Researcher: The target is a methyltransferase from Bacillales, possibly just one domain: MARKISLYVDVPAVGQTLNFLVPGSMKVGNIIDLIVKIIHEEFHGIQAKKRGLMLVDTKNKVILNKNFNCLELDIHDGSNLMLM

The starting antibody Fv is: VH: EVQLQESGPSLVKPSQTLSLTCSVTGDPISVDMLSWIRKFPGNKLEYMGYIEDDDSTNYHPSLKSRISITRDTSKNQYYLQLNSVTTEDTATYYCASPGDSVWGAGTTVTVSS VL: DIVLTQSPATLSVTPGDSVSLSCRASQSVSGYLHWYQQKSHESPRLLIKYASNLLSGIPSRFSGSGSGTDFTLSINSVETEDFGMYFCQQRYQYPFTFGGGTKLEIK

This is the structural model for those sequences.
């Protein structure tokens, strides 16, 4: 069974850092979709588009490739990311 | 501390299947992805493919018809099979931990009659 | 496939010299560029990931820079233990690919 990874995602659009527990094999594109869904559910009145959003690894200063998962990108527990 | 060691035959005849094992010690739980990489004579490196902890795989397109990467979690072992080998498959074969951060010592395989 | 071209193929230096090794990609790899060292009869050793992030335990005389298509590995004051092969790897697009290497050798 794939292990889950704890991610801390800074979301400037809502002014908060959110914590997500995701399978390491989940593609970044699907992680973004999950975050957008949660923003819509938890922060009424804020419009977050699925298209054009990027997940950034702030430590390594790279935009995460949406077609890869965390294992392929070497992203581990406690990674600090930003949705922008 | 993760340690990786490749093992298998050093000589394989053309048209046969090359079968290699990567044994993981030290910290096998941390190996949630394992890749196979080979180095040809002349120092050219080729990323052959990888397997993740959900058994999903991704293979180099030129190898996809003849490569298989599998694992046995009870033994902390990963396997490479390469079918229908030719002399062009002569190389040193490495396994590598997640992010290609730790490599095994490598095993040299010669394909010859 | 993304082709990585490393230059020069061979770099001959005296210990104490500072050097720069080039890796150029055939198309943008963003910051998805890693650097490896391989000494004779050893396995590759990851030095730098994502262009500029030095791995723990790697001497601070190593540094990396670049983005997009042009990347540089710098060694400030080369030591005798640094001689060997250096490879870049892109992990932006599958299949992941390596450069042809630069041999760092004693003058």
């Amino acid at each position: 069974m794939a292990r889950k990874i704890s991610l801390y995602v800074d979301v400037p659009a809502v002014g908060q850092t959110l914590n997500f527990l995701v399978p390491g094999s989940m593609k970044v594109g699907n992680i973004i979709d999950l975050i957008v869904k949660i923003i819509h559910e938890e922060f009424h009145g804020i419009q977050a588009k699925k298209r054009g959003l990027m997940l950034v690894d702030t430590k390594n200063k790279v935009i995460l490739n949406k077609n890869f998962n965390c294992l392929e990108l070497d992203i581990h527990d406690g990674s600090n990311l930003m949705l922008m | 501390e993760v340690q990786l060691q490749e093992s298998g035959p050093s000589l394989v005849k053309p048209s046969q299947t090359l079968s290699l094992t990567c044994s993981v010690t030290g910290d096998p739980i941390s190996v949630d992805m394992l890749s196979w990489i080979r180095k040809f004579p002349g120092n050219k490196l080729e990323y052959m493919g990888y397997i993740e902890d959900d058994d999903s795989t991704n293979y180099h397109p030129s190898l996809k018809s003849r490569i298989s990467i599998t694992r046995d979690t009870s033994k902390n072992q990963y396997y490479l099979q390469l079918n229908s080998v030719t002399t062009e498959d002569t190389a040193t074969y490495y396994c590598a931990s997640p992010g290609d951060s730790v490599w095994g010592a490598g095993t040299t395989v010669t394909v010859s009659s | 496939d993304i082709v990585l071209t490393q230059s020069p193929a061979t770099l001959s230096v005296t210990p104490g010299d500072s050097v720069s090794l080039s890796c150029r990609a055939s198309q943008s790899v963003s910051g998805y560029l890693h650097w490896y060292q391989q000494k004779s009869h050893e396995s590759p050793r990851l030095l730098i990931k994502y262009a500029s992030n030095l791995l723990s335990g790697i001497p601070s005389r190593f540094s990396g820079s670049g983005s997009g298509t042009d990347f540089t590995l710098s060694i400030n004051s080369v030591e005798t233990e640094d001689f060997g092969m250096y490879f870049c790897q892109q992990r932006y697009q599958y299949p992941f690919t390596f450069g042809g290497g630069t041999k760092l050798e004693i003058k």

Modeller: Every structure and binding effect here is a computed prediction, not a measurement.

Researcher: Numbering sequentially along each chain, with HC and LC marking antibody residues, the first step is HC D32L + HC D100L. HC D32 rests against target L71, while HC D100 has no stable contact. How does binding change?

Modeller: It is predicted to erode. HC L32 reaches target R3 as well as L71, and HC L100 makes no lasting contact. LC R91 loses its hydrogen bond to the target E72 backbone, but the contacts don't clearly explain the decline.

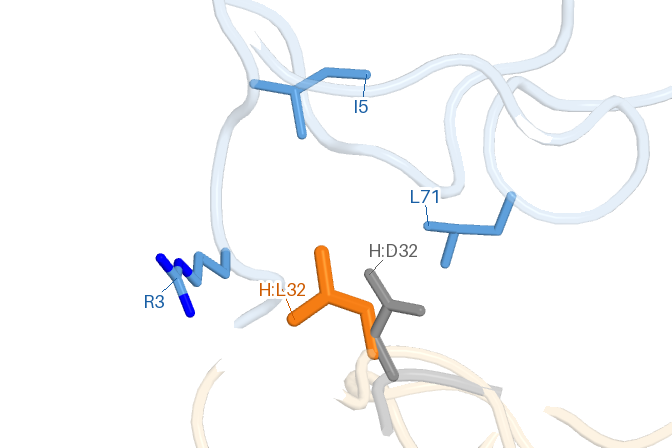
HC D32L beside target R3, I5 and L71, with the old side chain gray, the new one orange and target residues blue. These views use one predicted model apiece and draw its polar contacts as dashes; the text goes by what most predictions agree on, which may be fewer bonds.

Researcher: Next is LC Y32G + LC Y50F. LC Y32 lies against target V62, N65 and L73 and hydrogen-bonds to the I63 and N65 backbone. LC Y50 touches target N60 and V62 and bonds to the L73 backbone. Worse or better?

Modeller: Much worse, most likely, with no reliable pose predicted. Both hydroxyls and one ring disappear, probably removing anchors on the target's exposed backbone.

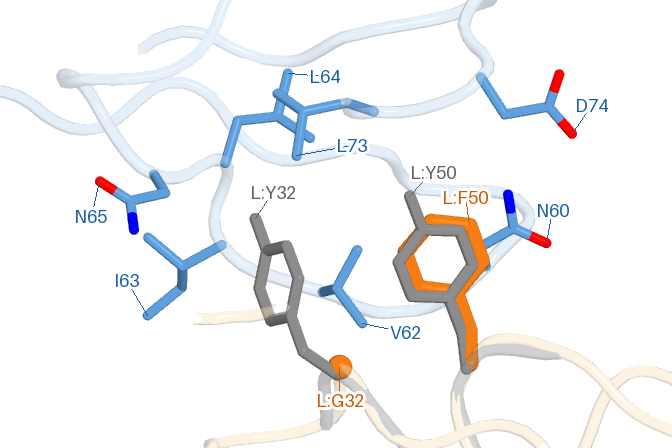
LC Y32G + LC Y50F overlaid on the earlier pose, near target N60, V62, I63, N65 and L73.

Researcher: Which direction does binding move with HC D53I + LC Y32I? HC D53 touches target A2 and bonds to the R3 backbone, and LC Y32 has the contacts just described.

Modeller: Sharply downward in the prediction, and the placement becomes uncertain. Isoleucine's side chain cannot hydrogen-bond, so either edit could cost an anchor.

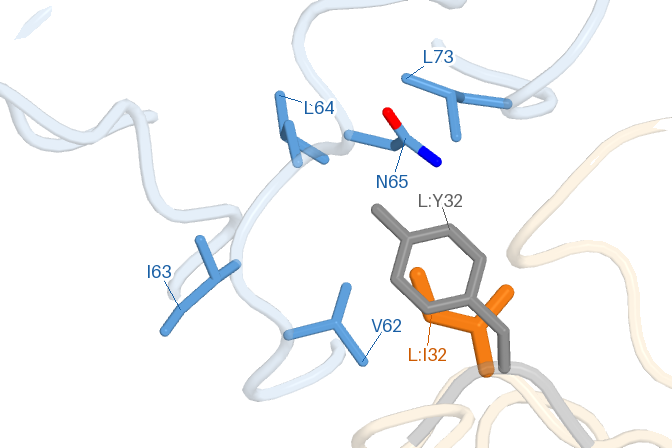
LC Y32I overlaid on the earlier pose, near target V62, I63, N65 and L73.

Researcher: HC Y50 leans on target E72 and hydrogen-bonds to it, while LC Y50 bonds to the target L73 backbone. What does HC Y50L + LC Y50Q do?

Modeller: It greatly weakens predicted binding, leaving no dependable pose. Leucine lacks a hydroxyl and glutamine a broad ring, so presumably at least one site needs tyrosine's combination.

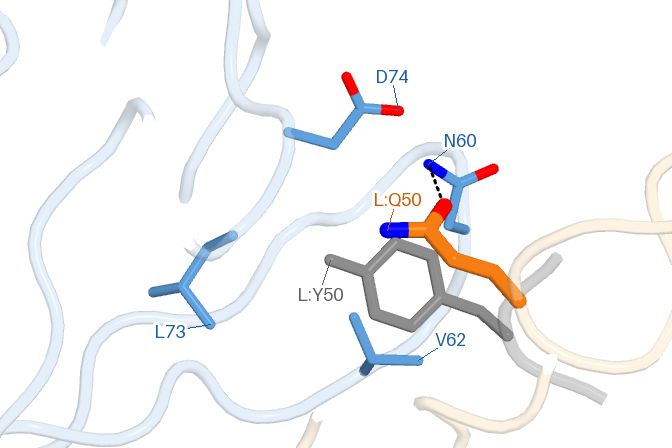
LC Y50Q with target N60, V62, L73 and D74.

Researcher: Is HC E52R + HC P98K better or worse? HC E52 bonds to target N69, touches L71 and sits near the like-charged E72. HC P98 grazes target D74.

Modeller: Probably far worse, with no convincing complex predicted. Positive charges look complementary to those target acids, but the long side chains may not fit, or losing proline may loosen CDR-H3.

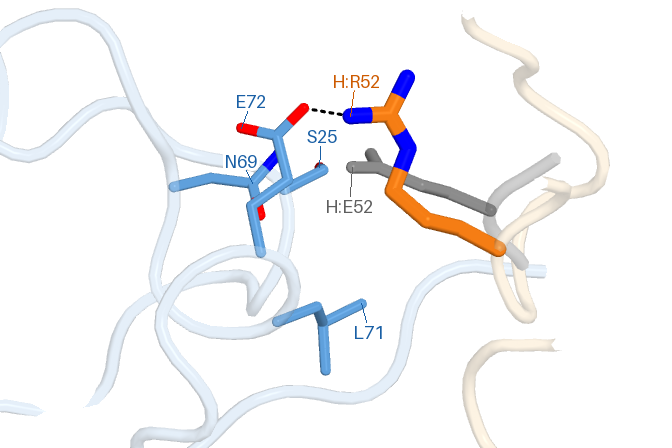
HC E52R with target S25, N69, L71 and E72.

Researcher: Which way does HC S30Y + LC F96I go? HC S30 has no consistent contact, and LC F96 meets target F68.

Modeller: Steeply down, by prediction, and the pose is unresolved. Losing the aromatic contact in CDR-L3 may matter, though added bulk in CDR-H1 could also contribute.

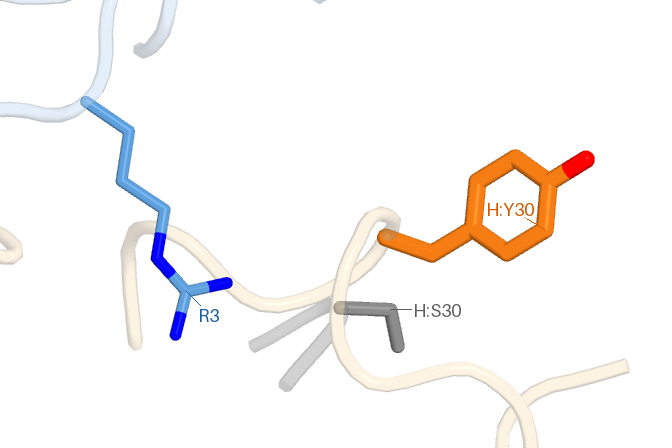
HC S30Y near target R3.

Researcher: Explain the effect of LC Y94I + LC F96Y. LC Y94 only brushes target F68, whereas LC F96 sits against it.

Modeller: Predicted binding erodes badly. Both new residues contact target F68, so the contacts offer no explanation. The added hydroxyl might be poorly accommodated.

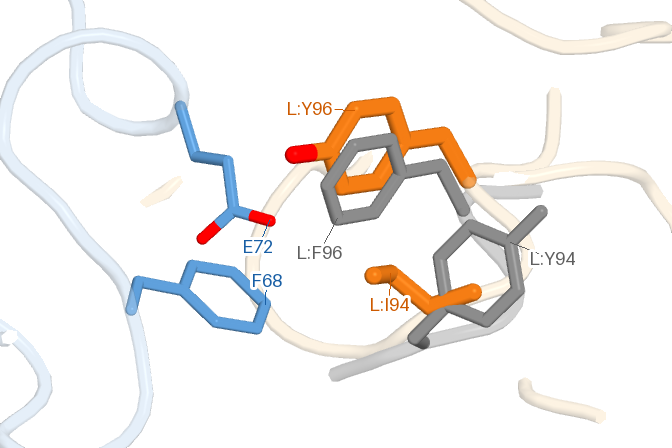
LC Y94I + LC F96Y with target F68 and E72.

Researcher: Does HC D32N + LC F96Y help or hurt? The original residues touch target L71 and F68, respectively.

Modeller: It is expected to hurt greatly, although both contacts persist. LC F96Y is common to this step and the previous one, making it a suspect, but it never appears alone.

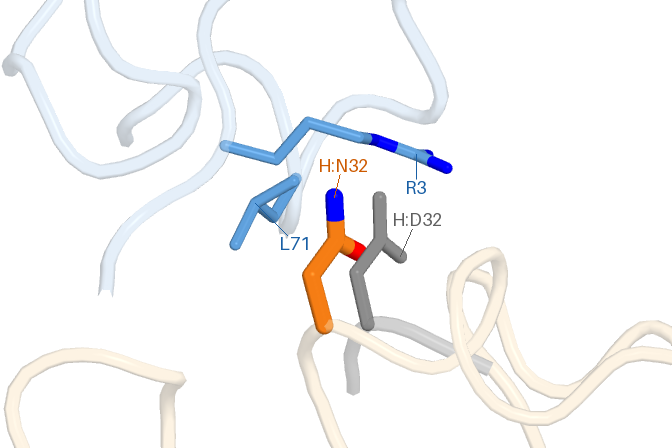
HC D32N with target R3 and L71.

Researcher: Where does HC S30R + LC K49D take binding? HC S30 holds no contact, and the framework residue LC K49 forms a salt bridge with target D74.

Modeller: Far lower in the prediction, without a trustworthy pose. Replacing attraction with a like charge facing target D74 is the likeliest cause, though the arginine may contribute.

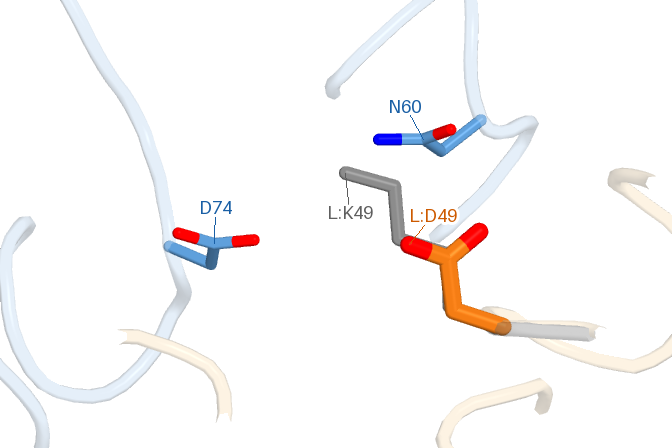
LC K49D overlaid on the earlier pose, near target N60 and D74.

Researcher: How does HC P98A + LC G31S change things? HC P98 skims target D74, and LC G31 has no regular partner.

Modeller: It leaves predicted binding about as is. HC A98 still skims target D74, LC S31 brushes V62, and HC D54 gains contact with A2. Small residues seem tolerated at these margins, so proline itself appears dispensable. The starting design remains the current lead.

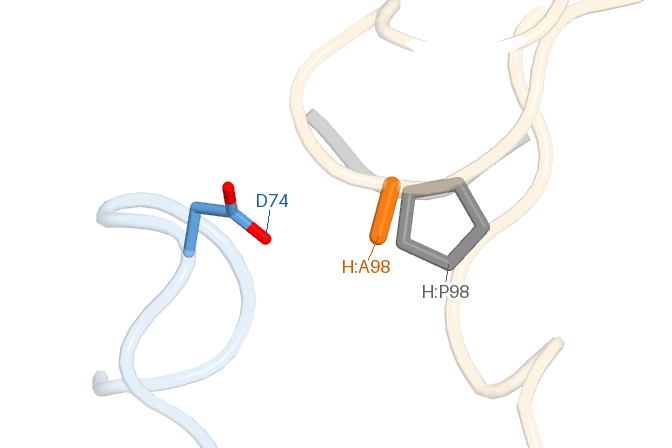
HC P98A beside target D74.

Researcher: Better or worse with HC D32E + HC E52V? Both original residues touch target L71, and HC E52 also bonds to target N69.

Modeller: Much worse, most likely. HC E32 gains a salt bridge to target R3, and HC D54 reaches A2. HC V52 keeps only target L71, and LC R91 loses its backbone bond. Valine may fill the site poorly, and the new salt bridge is evidently insufficient.

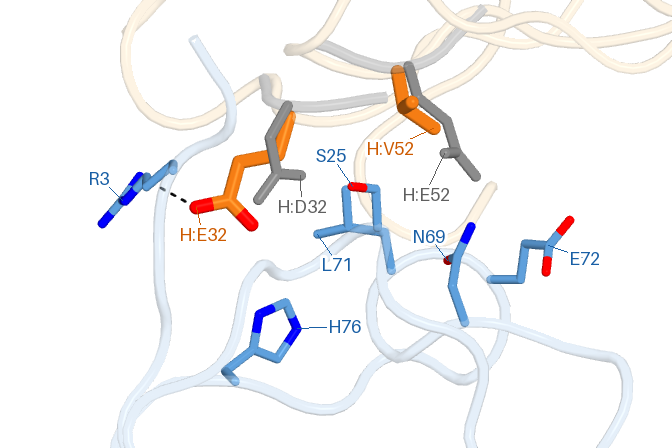
HC D32E + HC E52V with target R3, S25, N69, L71 and E72.

Researcher: Which direction with HC N58F + LC N53T? HC N58 grazes target E72, while LC N53 touches target N60 and bonds to its backbone.

Modeller: Upward, as modelled, and the pair becomes the current lead. LC T53 bonds to target N60 itself rather than its backbone, and HC F58 has no persistent contact. Threonine's hydroxyl may suit that polar loop, but the edits' contributions can't be separated.

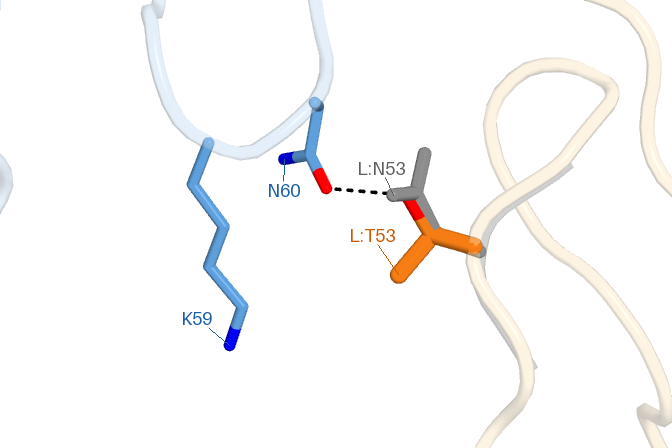
LC N53T with target K59 and N60.

Researcher: On that lead, what does HC E52L + LC Y94L do? HC E52 still meets target N69 and L71 near E72, and LC Y94 hardly reaches target F68.

Modeller: It boosts predicted binding, and both edits carry forward. HC L52 nestles against target L71, and LC L94 against F68. The bond to target N69 goes, as do HC M33's contact with L71 and LC R91's backbone bond. Hydrophobic matching and less charge repulsion plausibly outweigh those losses. Valine also removed the charge, so leucine's longer reach or the different partner edit may matter.

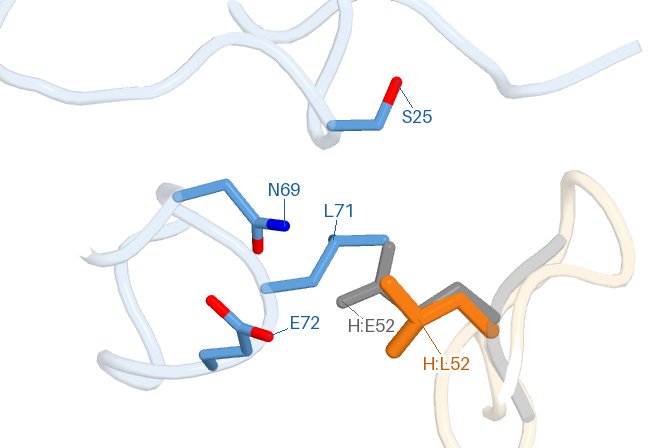
HC E52L with target S25, N69, L71 and E72.

Researcher: Is HC D100M + LC F96W worse or better? HC D100 lacks a stable contact, and LC F96 lies against target F68.

Modeller: Better, most likely, making this the current lead. LC W96 lies against target E72 instead, HC M33 regains L71, and HC M100 has no firm partner. The larger ring may fill space that isoleucine and tyrosine could not, though methionine might help indirectly.

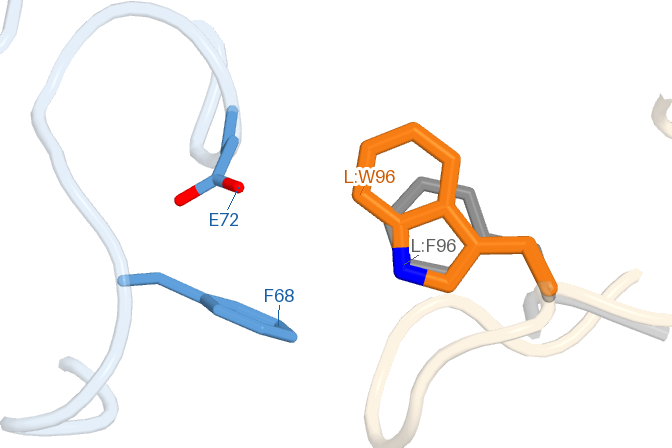
LC F96W with target F68 and E72.

Researcher: Which way does HC D32L + LC Q93S move binding? HC D32 contacts target L71, and LC Q93 just brushes target F68.

Modeller: Nowhere much; the prediction stays flat and the current lead stands. HC L32 adds target R3, and LC S93 still brushes F68. HC L52 reaches target S25 and HC D53 bonds to the R3 backbone, but LC Y92 loses its backbone bond to target N65. These changes may cancel.

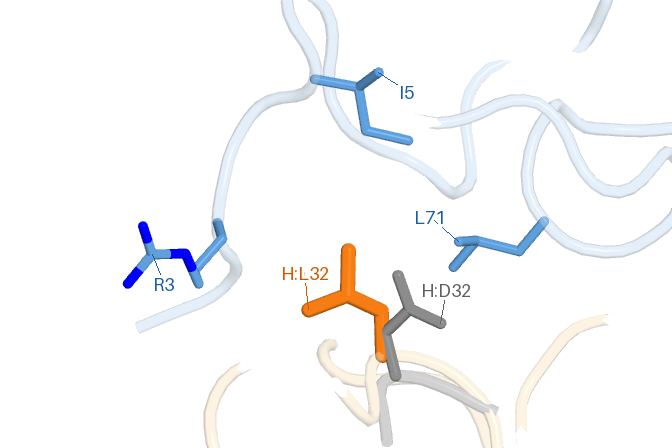
HC D32L with target R3, I5 and L71.

Researcher: Explain HC I29S + HC D32L. In the current lead, HC I29 grazes target R3 and HC D32 touches L71.

Modeller: Predicted binding is essentially unchanged, so neither edit is kept. HC S29 still grazes target R3, and HC L32, L52 and D53 gain the same contacts as in the previous step. Leucine at HC 32 seems tolerated in this lead without offering an advantage.

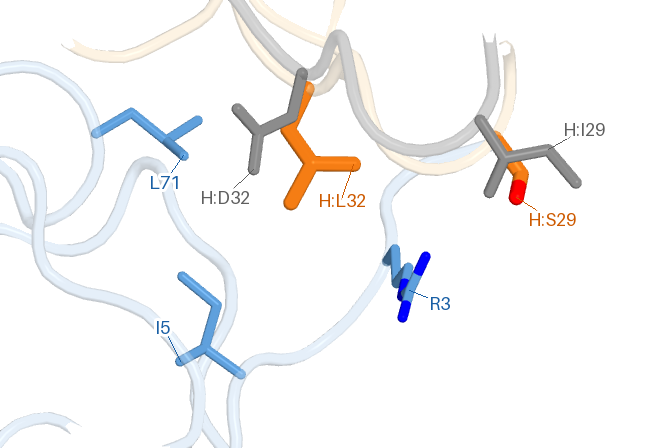
HC I29S + HC D32L with target R3, I5 and L71.

Researcher: Does binding get better or worse with HC Y50H + HC G99F? HC Y50 touches and bonds to target E72, and HC G99 skims target D74.

Modeller: Worse, most likely. HC H50 keeps both interactions, HC F99 meets target L73 and D74, and HC D53 bonds to the R3 backbone. The contacts don't explain the drop, but losing glycine might strain CDR-H3.

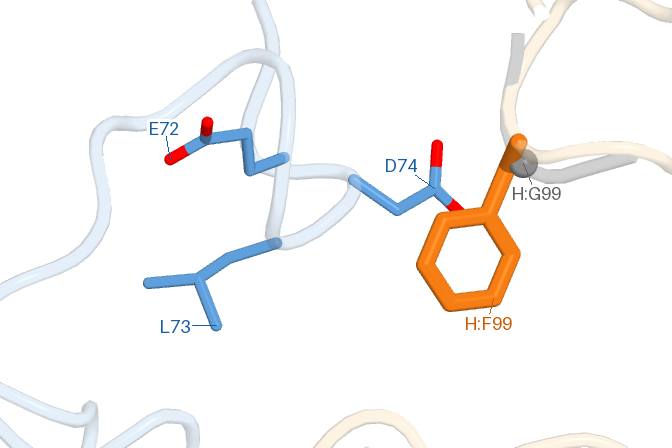
HC G99F with target E72, L73 and D74.

Researcher: Which design is best overall?

Modeller: The one carrying HC E52L + HC N58F + HC D100M + LC N53T + LC Y94L + LC F96W. It has a confidently modelled interface and is predicted to bind far better than the start: VH: EVQLQESGPSLVKPSQTLSLTCSVTGDPISVDMLSWIRKFPGNKLEYMGYILDDDSTFYHPSLKSRISITRDTSKNQYYLQLNSVTTEDTATYYCASPGMSVWGAGTTVTVSS VL: DIVLTQSPATLSVTPGDSVSLSCRASQSVSGYLHWYQQKSHESPRLLIKYASTLLSGIPSRFSGSGSGTDFTLSINSVETEDFGMYFCQQRYQLPWTFGGGTKLEIK

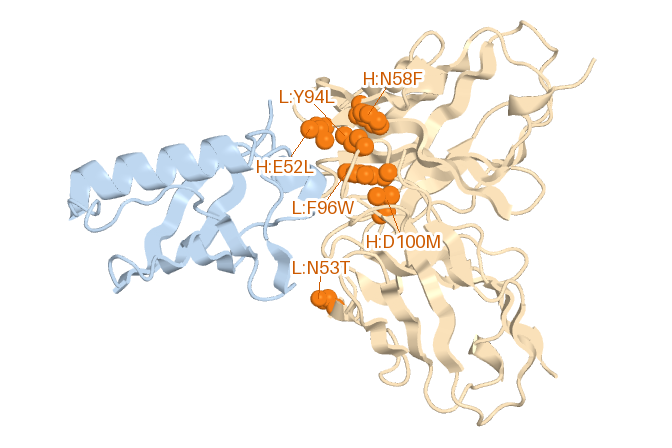
The final complex, with the target pale blue, the binder pale orange and side chains changed from the start as orange spheres.

Researcher: What does this target want from a binder?

Modeller: The predictions favor tyrosines at LC 32 and LC 50 bonding to the target backbone at I63, N65 and L73, and another at HC 50 engaging target E72. They favor LC K49 opposite target D74, and polar partners for target N60 and S25, here LC T53 and HC D54. On the hydrophobic side, they favor leucines at HC 52 and LC 94 against target L71 and F68, with tryptophan at LC 96 beside target E72.

They disfavor variants that strip the anchoring tyrosines, reverse the charge at LC 49, put arginine or valine at HC 52, or put isoleucine or tyrosine at LC 96. Every edit comes paired, so these individual preferences remain inferences, and extra contacts alone do not ensure better predicted binding.